# A minibinder against superoxide dismutase

The target was superoxide dismutase from Mesangiospermae.

Target sequence: MVKAVAVLGSSSGVAGTIFFTQEGDGPTTVTGNASGLKPGLHGFHVHALGDTTNGCMSTGPHFNPGGKEHGAPEDKNRHAGDLGNVTVADDGTVTFTIIDNQIPLTGANSIVGRAVVVHADPDDLGKGRLQ

Starting binder: QFDVKLEMRKLKRYFKKQGMKDQLRNFKRMERNNPARLERDIRAAYEYALKDAKEDDDDEEFIRPSPIIFRVVDQ

All structures and effects on binding here were computed, not measured, and rest on how a predictive model judged each interface.

## The binder's strand and the segment before it

Trial 1 made the binder changes K51E, P65K, P67N and R71Q. K51 had no steady contact, the prolines only grazed the target, and R71 lay against target G55. This variant was predicted to bind far more avidly than the start and became the baseline, the design to beat. N67 formed backbone hydrogen bonds with target K3 and V5, while Q71 packed against target V7 and L8 and bonded to the G9 backbone. The strand also shifted register, with I69 taking over from I68 in the hydrophobic pocket around target F20, I111 and V116. Proline lacks a backbone NH, so replacing P67 plausibly extended the pairing, though no change was tested alone.

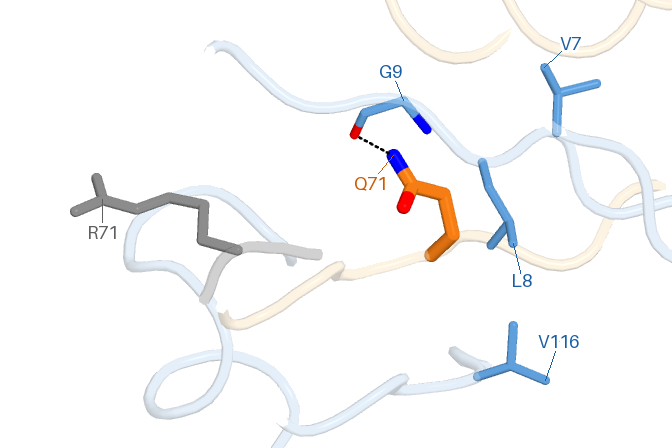
R71Q near target V7, L8 and G9, with the old binder overlaid on the new pose, the old side chain gray, the new one orange and the target blue. Throughout, dashed lines are the polar contacts of just the one model drawn; the text follows the consensus of the predictions, so the two can differ.

Trial 2 introduced I69W and V72Y. I69 filled that pocket, and V72 packed against target T52, G55, C56 and V117 while pairing with the V116 and V118 backbone. The variant was a weaker predicted binder than the baseline. W69 left the pocket for target G113 and R114, and Y72 moved to target L8 and G9, losing its pairing. One or both rings were probably too bulky for these sites.

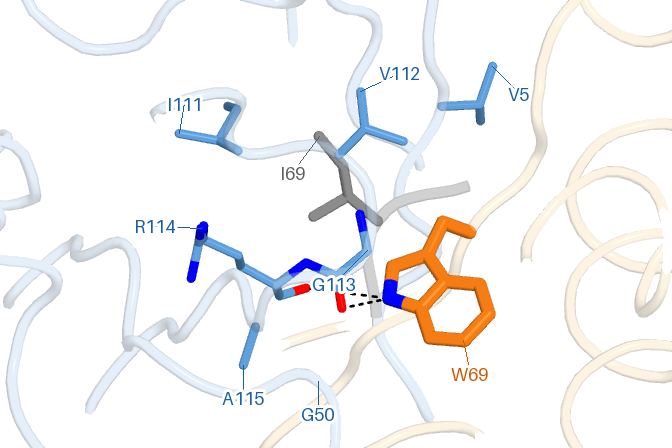
I69W near target V5, I111, G113 and R114.

## The helical face and the C-terminal tail

Trial 3 combined R29E, A49L, F70L and D74E. R29 formed a salt bridge with target D51, A49 had no lasting contact, F70 covered target G50, G113 and A115, and D74 paired with the backbone of target V118 and A120. Predicted binding was sharply reduced. E29 lost the bridge, and L70 kept its backbone bonds but packed only on G50. L49 reached target V5 and E74 bonded to target H119, apparently too little to offset a reversed charge and a missing ring.

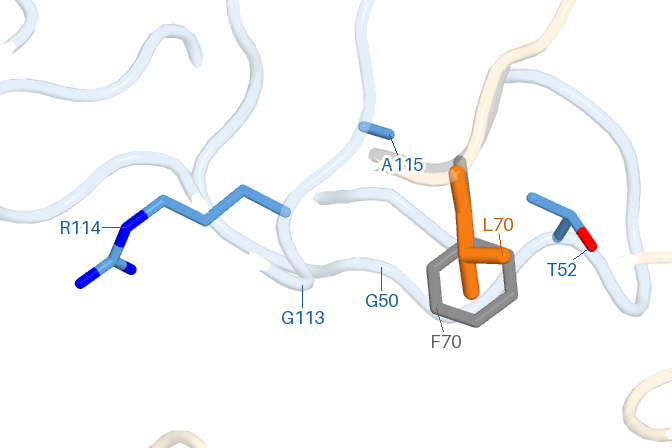
F70L near target G50, G113 and A115.

Trial 4 made Y14F, N26Y, A49P and D74F. Y14 bonded to the backbone of target L105, N26 brushed target G50 and D51, A49 was free of the target, and D74 paired with its backbone. With these in place, modelled binding fell steeply. F14, lacking the hydroxyl, packed on target V112 instead, and Y26 met target L49. F74 lay against target L37, H119 and A120 without backbone pairing. The lost hydrogen bonds may have mattered, as may a proline within helix 3.

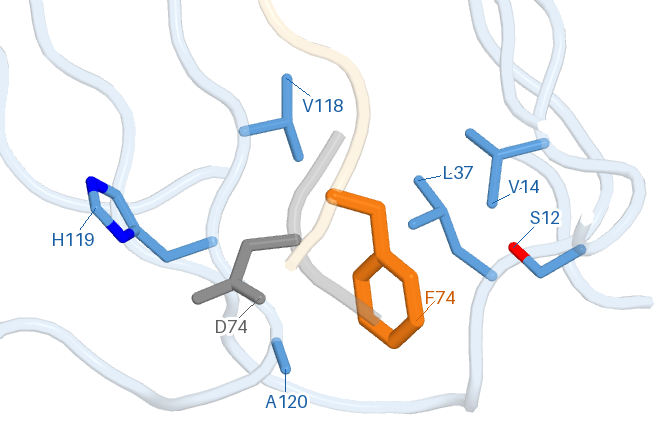
D74F near target L37, H119 and A120.

Trial 5 tested Q23W alone, where the helix 2 glutamine rested on target G113 and R114. The change was predicted to be strongly detrimental. W23 kept only G113, and nearby binder M20 lost target S110. A rigid indole probably fitted this loop surface less well than a slim, flexible amide.

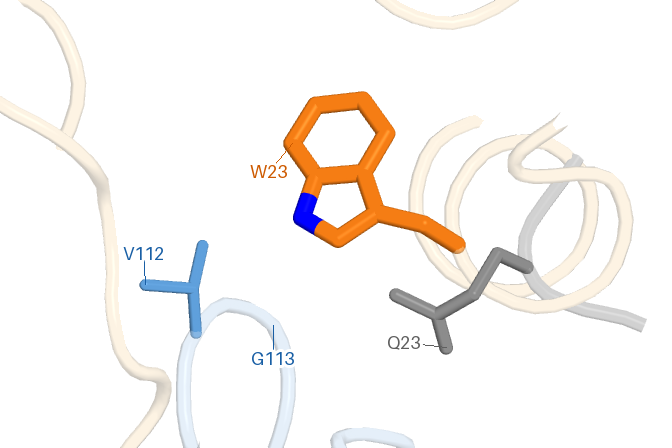
Q23W near target V112 and G113, with the old binder overlaid on the new pose.

Trial 6 combined A49Y, I63V, F70L and Q75N. A49 and I63 had no steady contacts, F70 covered target G50, G113 and A115, and Q75 hydrogen-bonded to target S12, G36 and K38. For predicted binding, the set was very harmful. Y49 found no partner and V63 touched target V2. L70 lost its backbone pairing, and the shorter N75 merely brushed target A120, suggesting that both strand and tail had loosened.

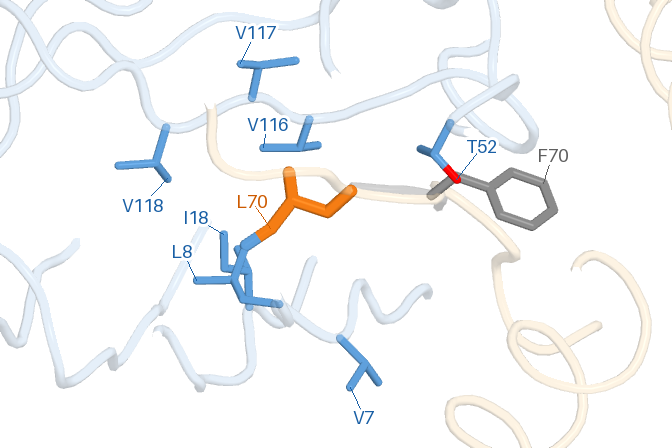
F70L near target T52 and V116.

Trial 7 made I68V and V73L. I68 bonded through its backbone to target G113, and V73 packed against target L8, S10 and V14. This binder was expected to bind less avidly than the baseline. V68 kept its bond, but L73 shifted to target V14 and V118, and binder Q71 and Q75 lost hydrogen bonds. Leucine may have displaced its neighbours where a compact, β-branched valine had fitted.

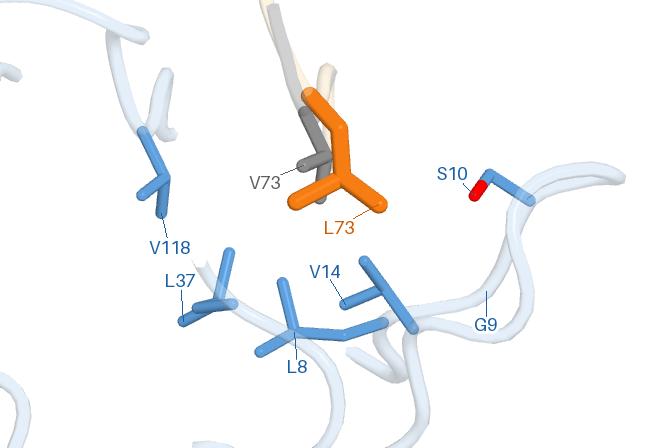
V73L near target L8, S10, V14 and V118.

Trial 8 paired F15Y with F62N. F15, in helix 1, packed against target V112 and G113, while F62 had no steady target contact. The variant was a much weaker predicted binder. It could not be placed on the target with confidence, so there were no contacts to explain the result. A hydroxyl at a nonpolar contact or the loss of F62 from the binder's own packing were possible causes.

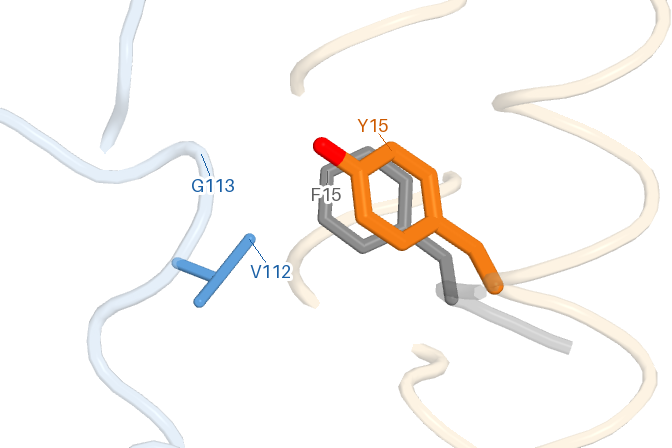
F15Y near target V112 and G113, with the variant overlaid on the earlier pose.

Trial 9 tested N26R, at a helix 2 residue that only skimmed target G50 and D51. Binding after the change was predicted to be reduced. R26 formed a salt bridge with target D51, but binder R29 lost its own, and binder R37 lost a hydrogen bond to target T52. The new arginine seemed to compete for an acid that already had a partner.

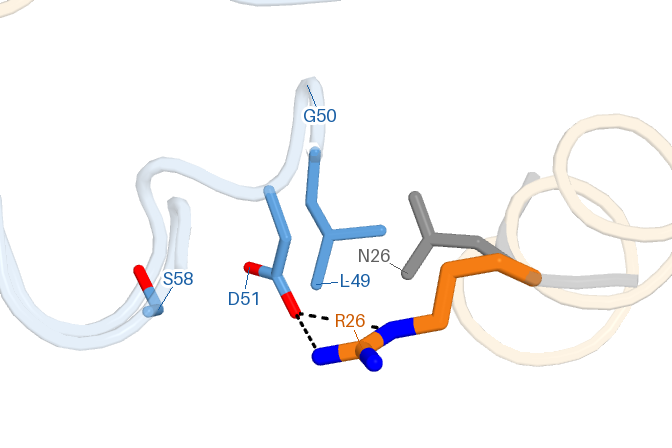
N26R near target L49, G50 and D51.

## The rim of the interface

Trial 10 made L11F in helix 1 and D58T in a loop, neither at a steady target contact. With both in place, predicted binding rose, and this design became the baseline. The new residues also stayed off the target. Elsewhere, binder Y48 engaged target K3 and R29 reached target T53, while some contacts around target G107 to G113 faded. Any benefit was probably indirect, and the contacts did not reveal its source.

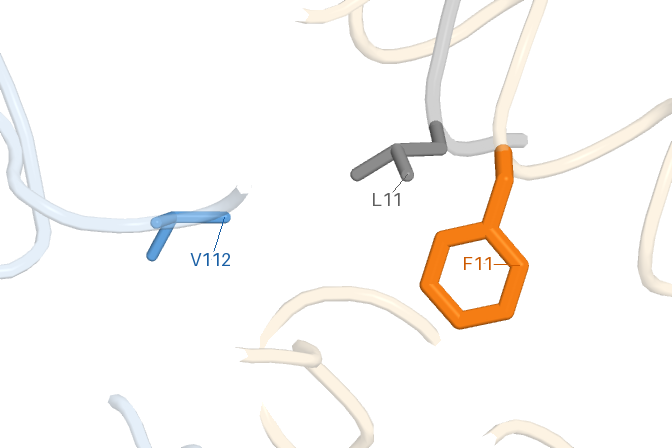
L11F near target V112.

Trial 11 tested K65W, where the helix 4 lysine grazed target M1 and K3. The change was predicted to be highly detrimental. W65 found no steady partner, and binder Y48 lost its backbone bond to K3. The large ring may have disturbed the fit beside the target's N-terminus.

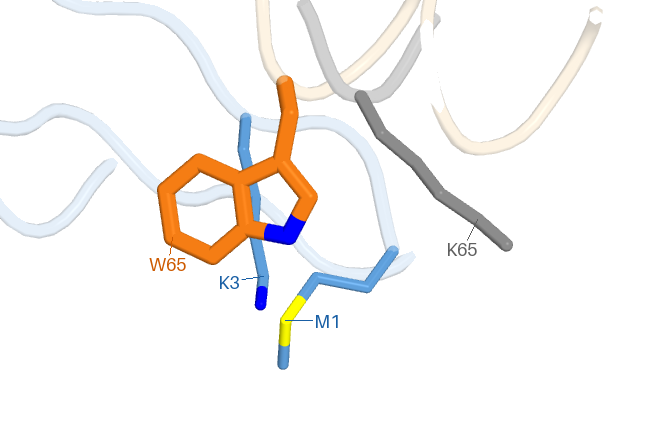
K65W near target M1 and K3.

Trial 12 tested E51S, where the helix 3 glutamate lightly touched target K3. For modelled binding, the change was harmful. S51 made no steady contact, and binder N26 and R29 lost packing on target G50 and T53. A negative charge near the lysine may have helped even without a stable salt bridge.

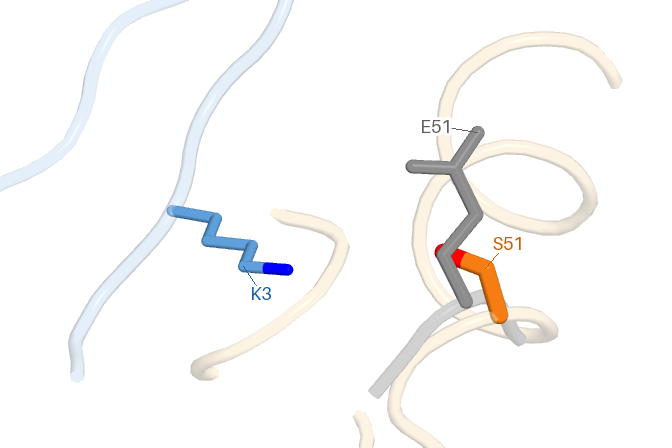
E51S near target K3.

Trial 13 tested P35G, at a helix 3 position with no steady target contact. The binder was expected to bind more avidly than the baseline and replaced it. G35 stayed clear of the target too, but binder F15, M30 and R40 gained packing on target G113, T52 and V7, respectively, as a few other contacts lapsed. Glycine's flexibility may have let the helices settle differently.

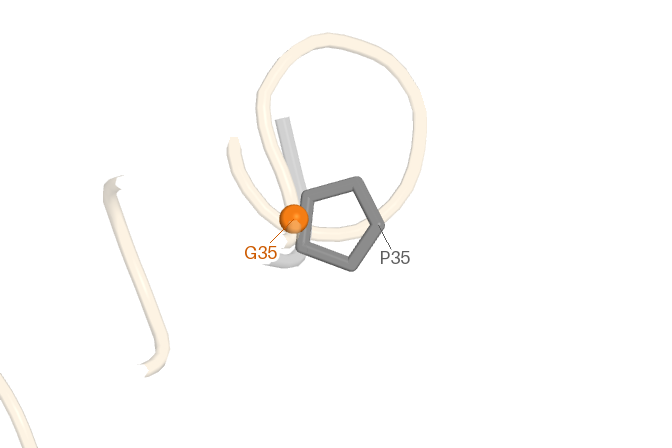
P35G, with no target residue close enough to draw.

## Loops and helices flanking the strand

Trial 14 combined S66V and Q75D. S66 skimmed target K3, A4 and V5, while Q75 bonded to the backbone of target G36 and K38 and packed on L37 and K38. This variant was a far weaker predicted binder. V66 had no steady contact, and D75 bonded only to target S12. Aspartate probably lacked glutamine's reach and hydrogen-bond donor, although binder R64 also lost its backbone bond to target K3.

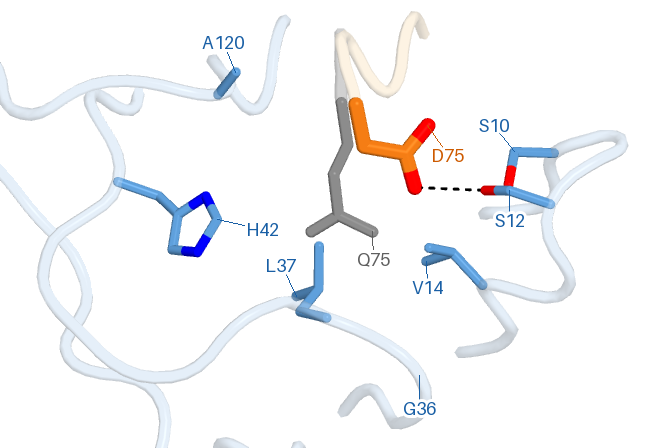
Q75D near target S12, G36 and L37.

Trial 15 made N26R, R40K, D41E and A45W. N26 now packed on target G50 and D51 and R40 on target V7, while D41 and A45 brushed target V7 and V5. Predicted binding was greatly reduced. R26 again bridged to target D51, W45 packed on V5 and E41 grazed target T52, but K40 lost V7, and binder R64 lost target K3. Larger side chains may have crowded the helical face, though the cause was not isolated.

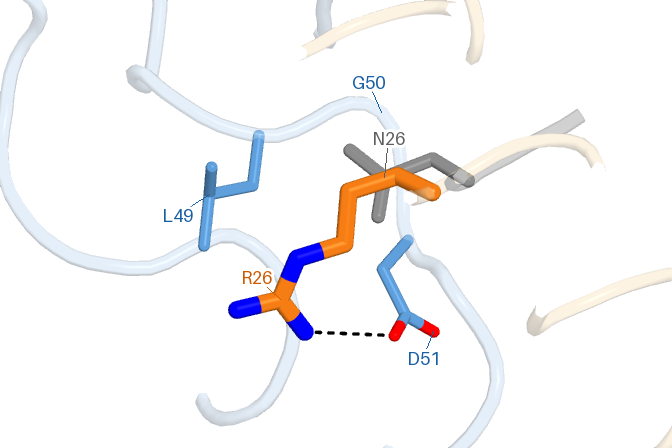
N26R near target L49, G50 and D51.

Trial 16 paired R40Y with K65E. R40 rested on target V7, and K65 barely reached target K3. With both changes, computed binding fell a long way. E65 gained a salt bridge with K3, but Y40 had no steady contact, and binder M20 and Q23 lost their hold around target V112 and G113. These losses seemingly outweighed the new charge pair.

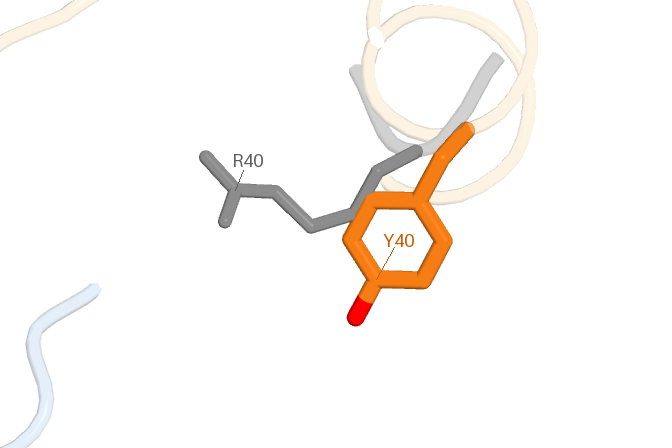
R40Y, with the old binder overlaid on the new pose and no target residue close enough to draw.

Trial 17 combined F15G, R29K, E51D and F70V. Both phenylalanines packed on target G113, R29 bridged to target D51, and E51 grazed target K3. The set was predicted to be strongly detrimental. K29 kept the bridge and binder D51 still grazed K3. G15 lost contact, and V70 kept its backbone pairing but exchanged target G113 and A115 for T52. Glycine leaves the target backbone exposed for flat rings to cover, so losing both rings was a likely cost.

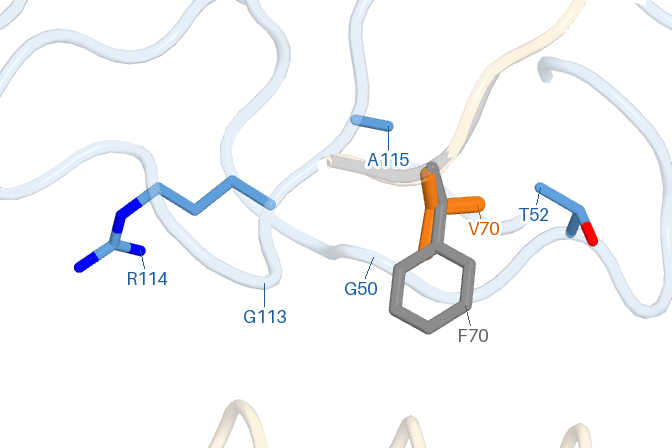
F70V near target G50, T52, G113 and A115.

Trial 18 made F15L, R64Y, S66T and N67L. F15 packed on target G113, R64 bonded to the backbone of target K3, S66 skimmed target K3 to V5, and N67 paired with K3 and V5. For predicted binding, the combination was unfavorable. T66 packed more closely, and L67 kept the pairing and added target A4. However, Y64 lost contact and L15 only brushed target V112, which may have cancelled those gains.

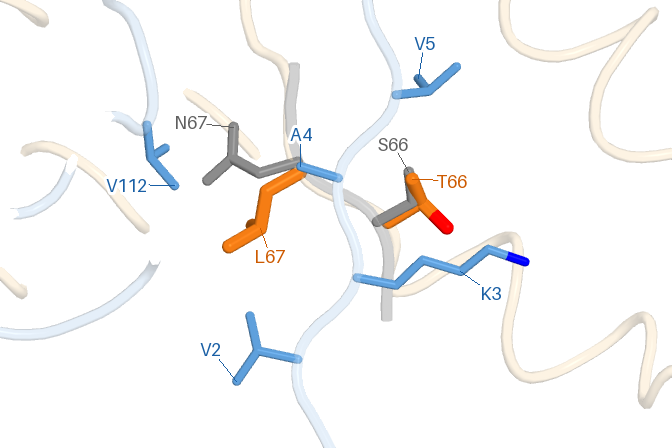
N67L and S66T near target K3, A4, V5 and V112.

Trial 19 tested D74L, where the aspartate paired with the backbone of target V118 and A120. This binder was expected to bind far less avidly than the baseline. L74 kept the pairing and added packing on target C56, V117 and H119, while binder M20 and Q23 lost contacts around target V112 and G113. The local contacts did not explain the drop, although every replacement tried here was bulkier than aspartate.

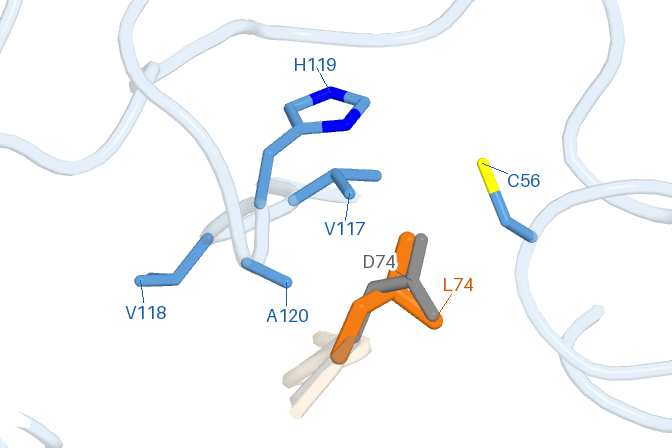
D74L near target C56, V117 and H119.

## The interface as a whole

The best design came from trial 13 and carried L11F, P35G, K51E, D58T, P65K, P67N and R71Q. It had a confidently modelled interface and was predicted to bind far better than the start.

Final binder: QFDVKLEMRKFKRYFKKQGMKDQLRNFKRMERNNGARLERDIRAAYEYALEDAKEDDTDEEFIRKSNIIFQVVDQ

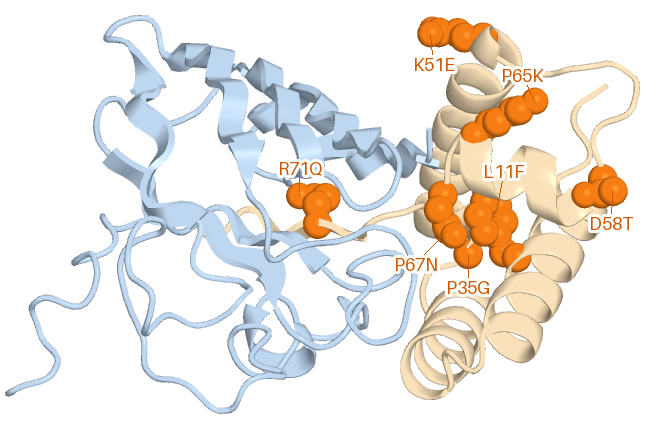
The final complex, with the target pale blue, the binder pale orange and side chains that differ from the start shown as orange spheres.

The predictions favored an extended binder segment that paired with the target's backbone on both sides, at K3 and V5 and from G113 to A120, with no proline at binder position 67. Along it, they favored compact, branched side chains at I69, V72 and V73, with I69 in the hydrophobic pocket, and a flat ring at F70 over target G50 and G113. Glutamines at 71 and 75 reached target backbone, and aspartate was preferred at 74. Many of these preferences were inferred from combined changes.

On the helices, the predictions favored F15 and a slim, polar Q23 beside target G113, R29 as the lone positive partner for target D51, R40 against target V7, and acidic E51 and D52 near target K3. Positions off the interface, such as 35, were also worth varying. The predictions argued against tryptophan at 23, 65 or 69, smaller side chains at 70 or 75, a competing arginine at 26, and new local contacts made at the expense of those already holding the strand and helices.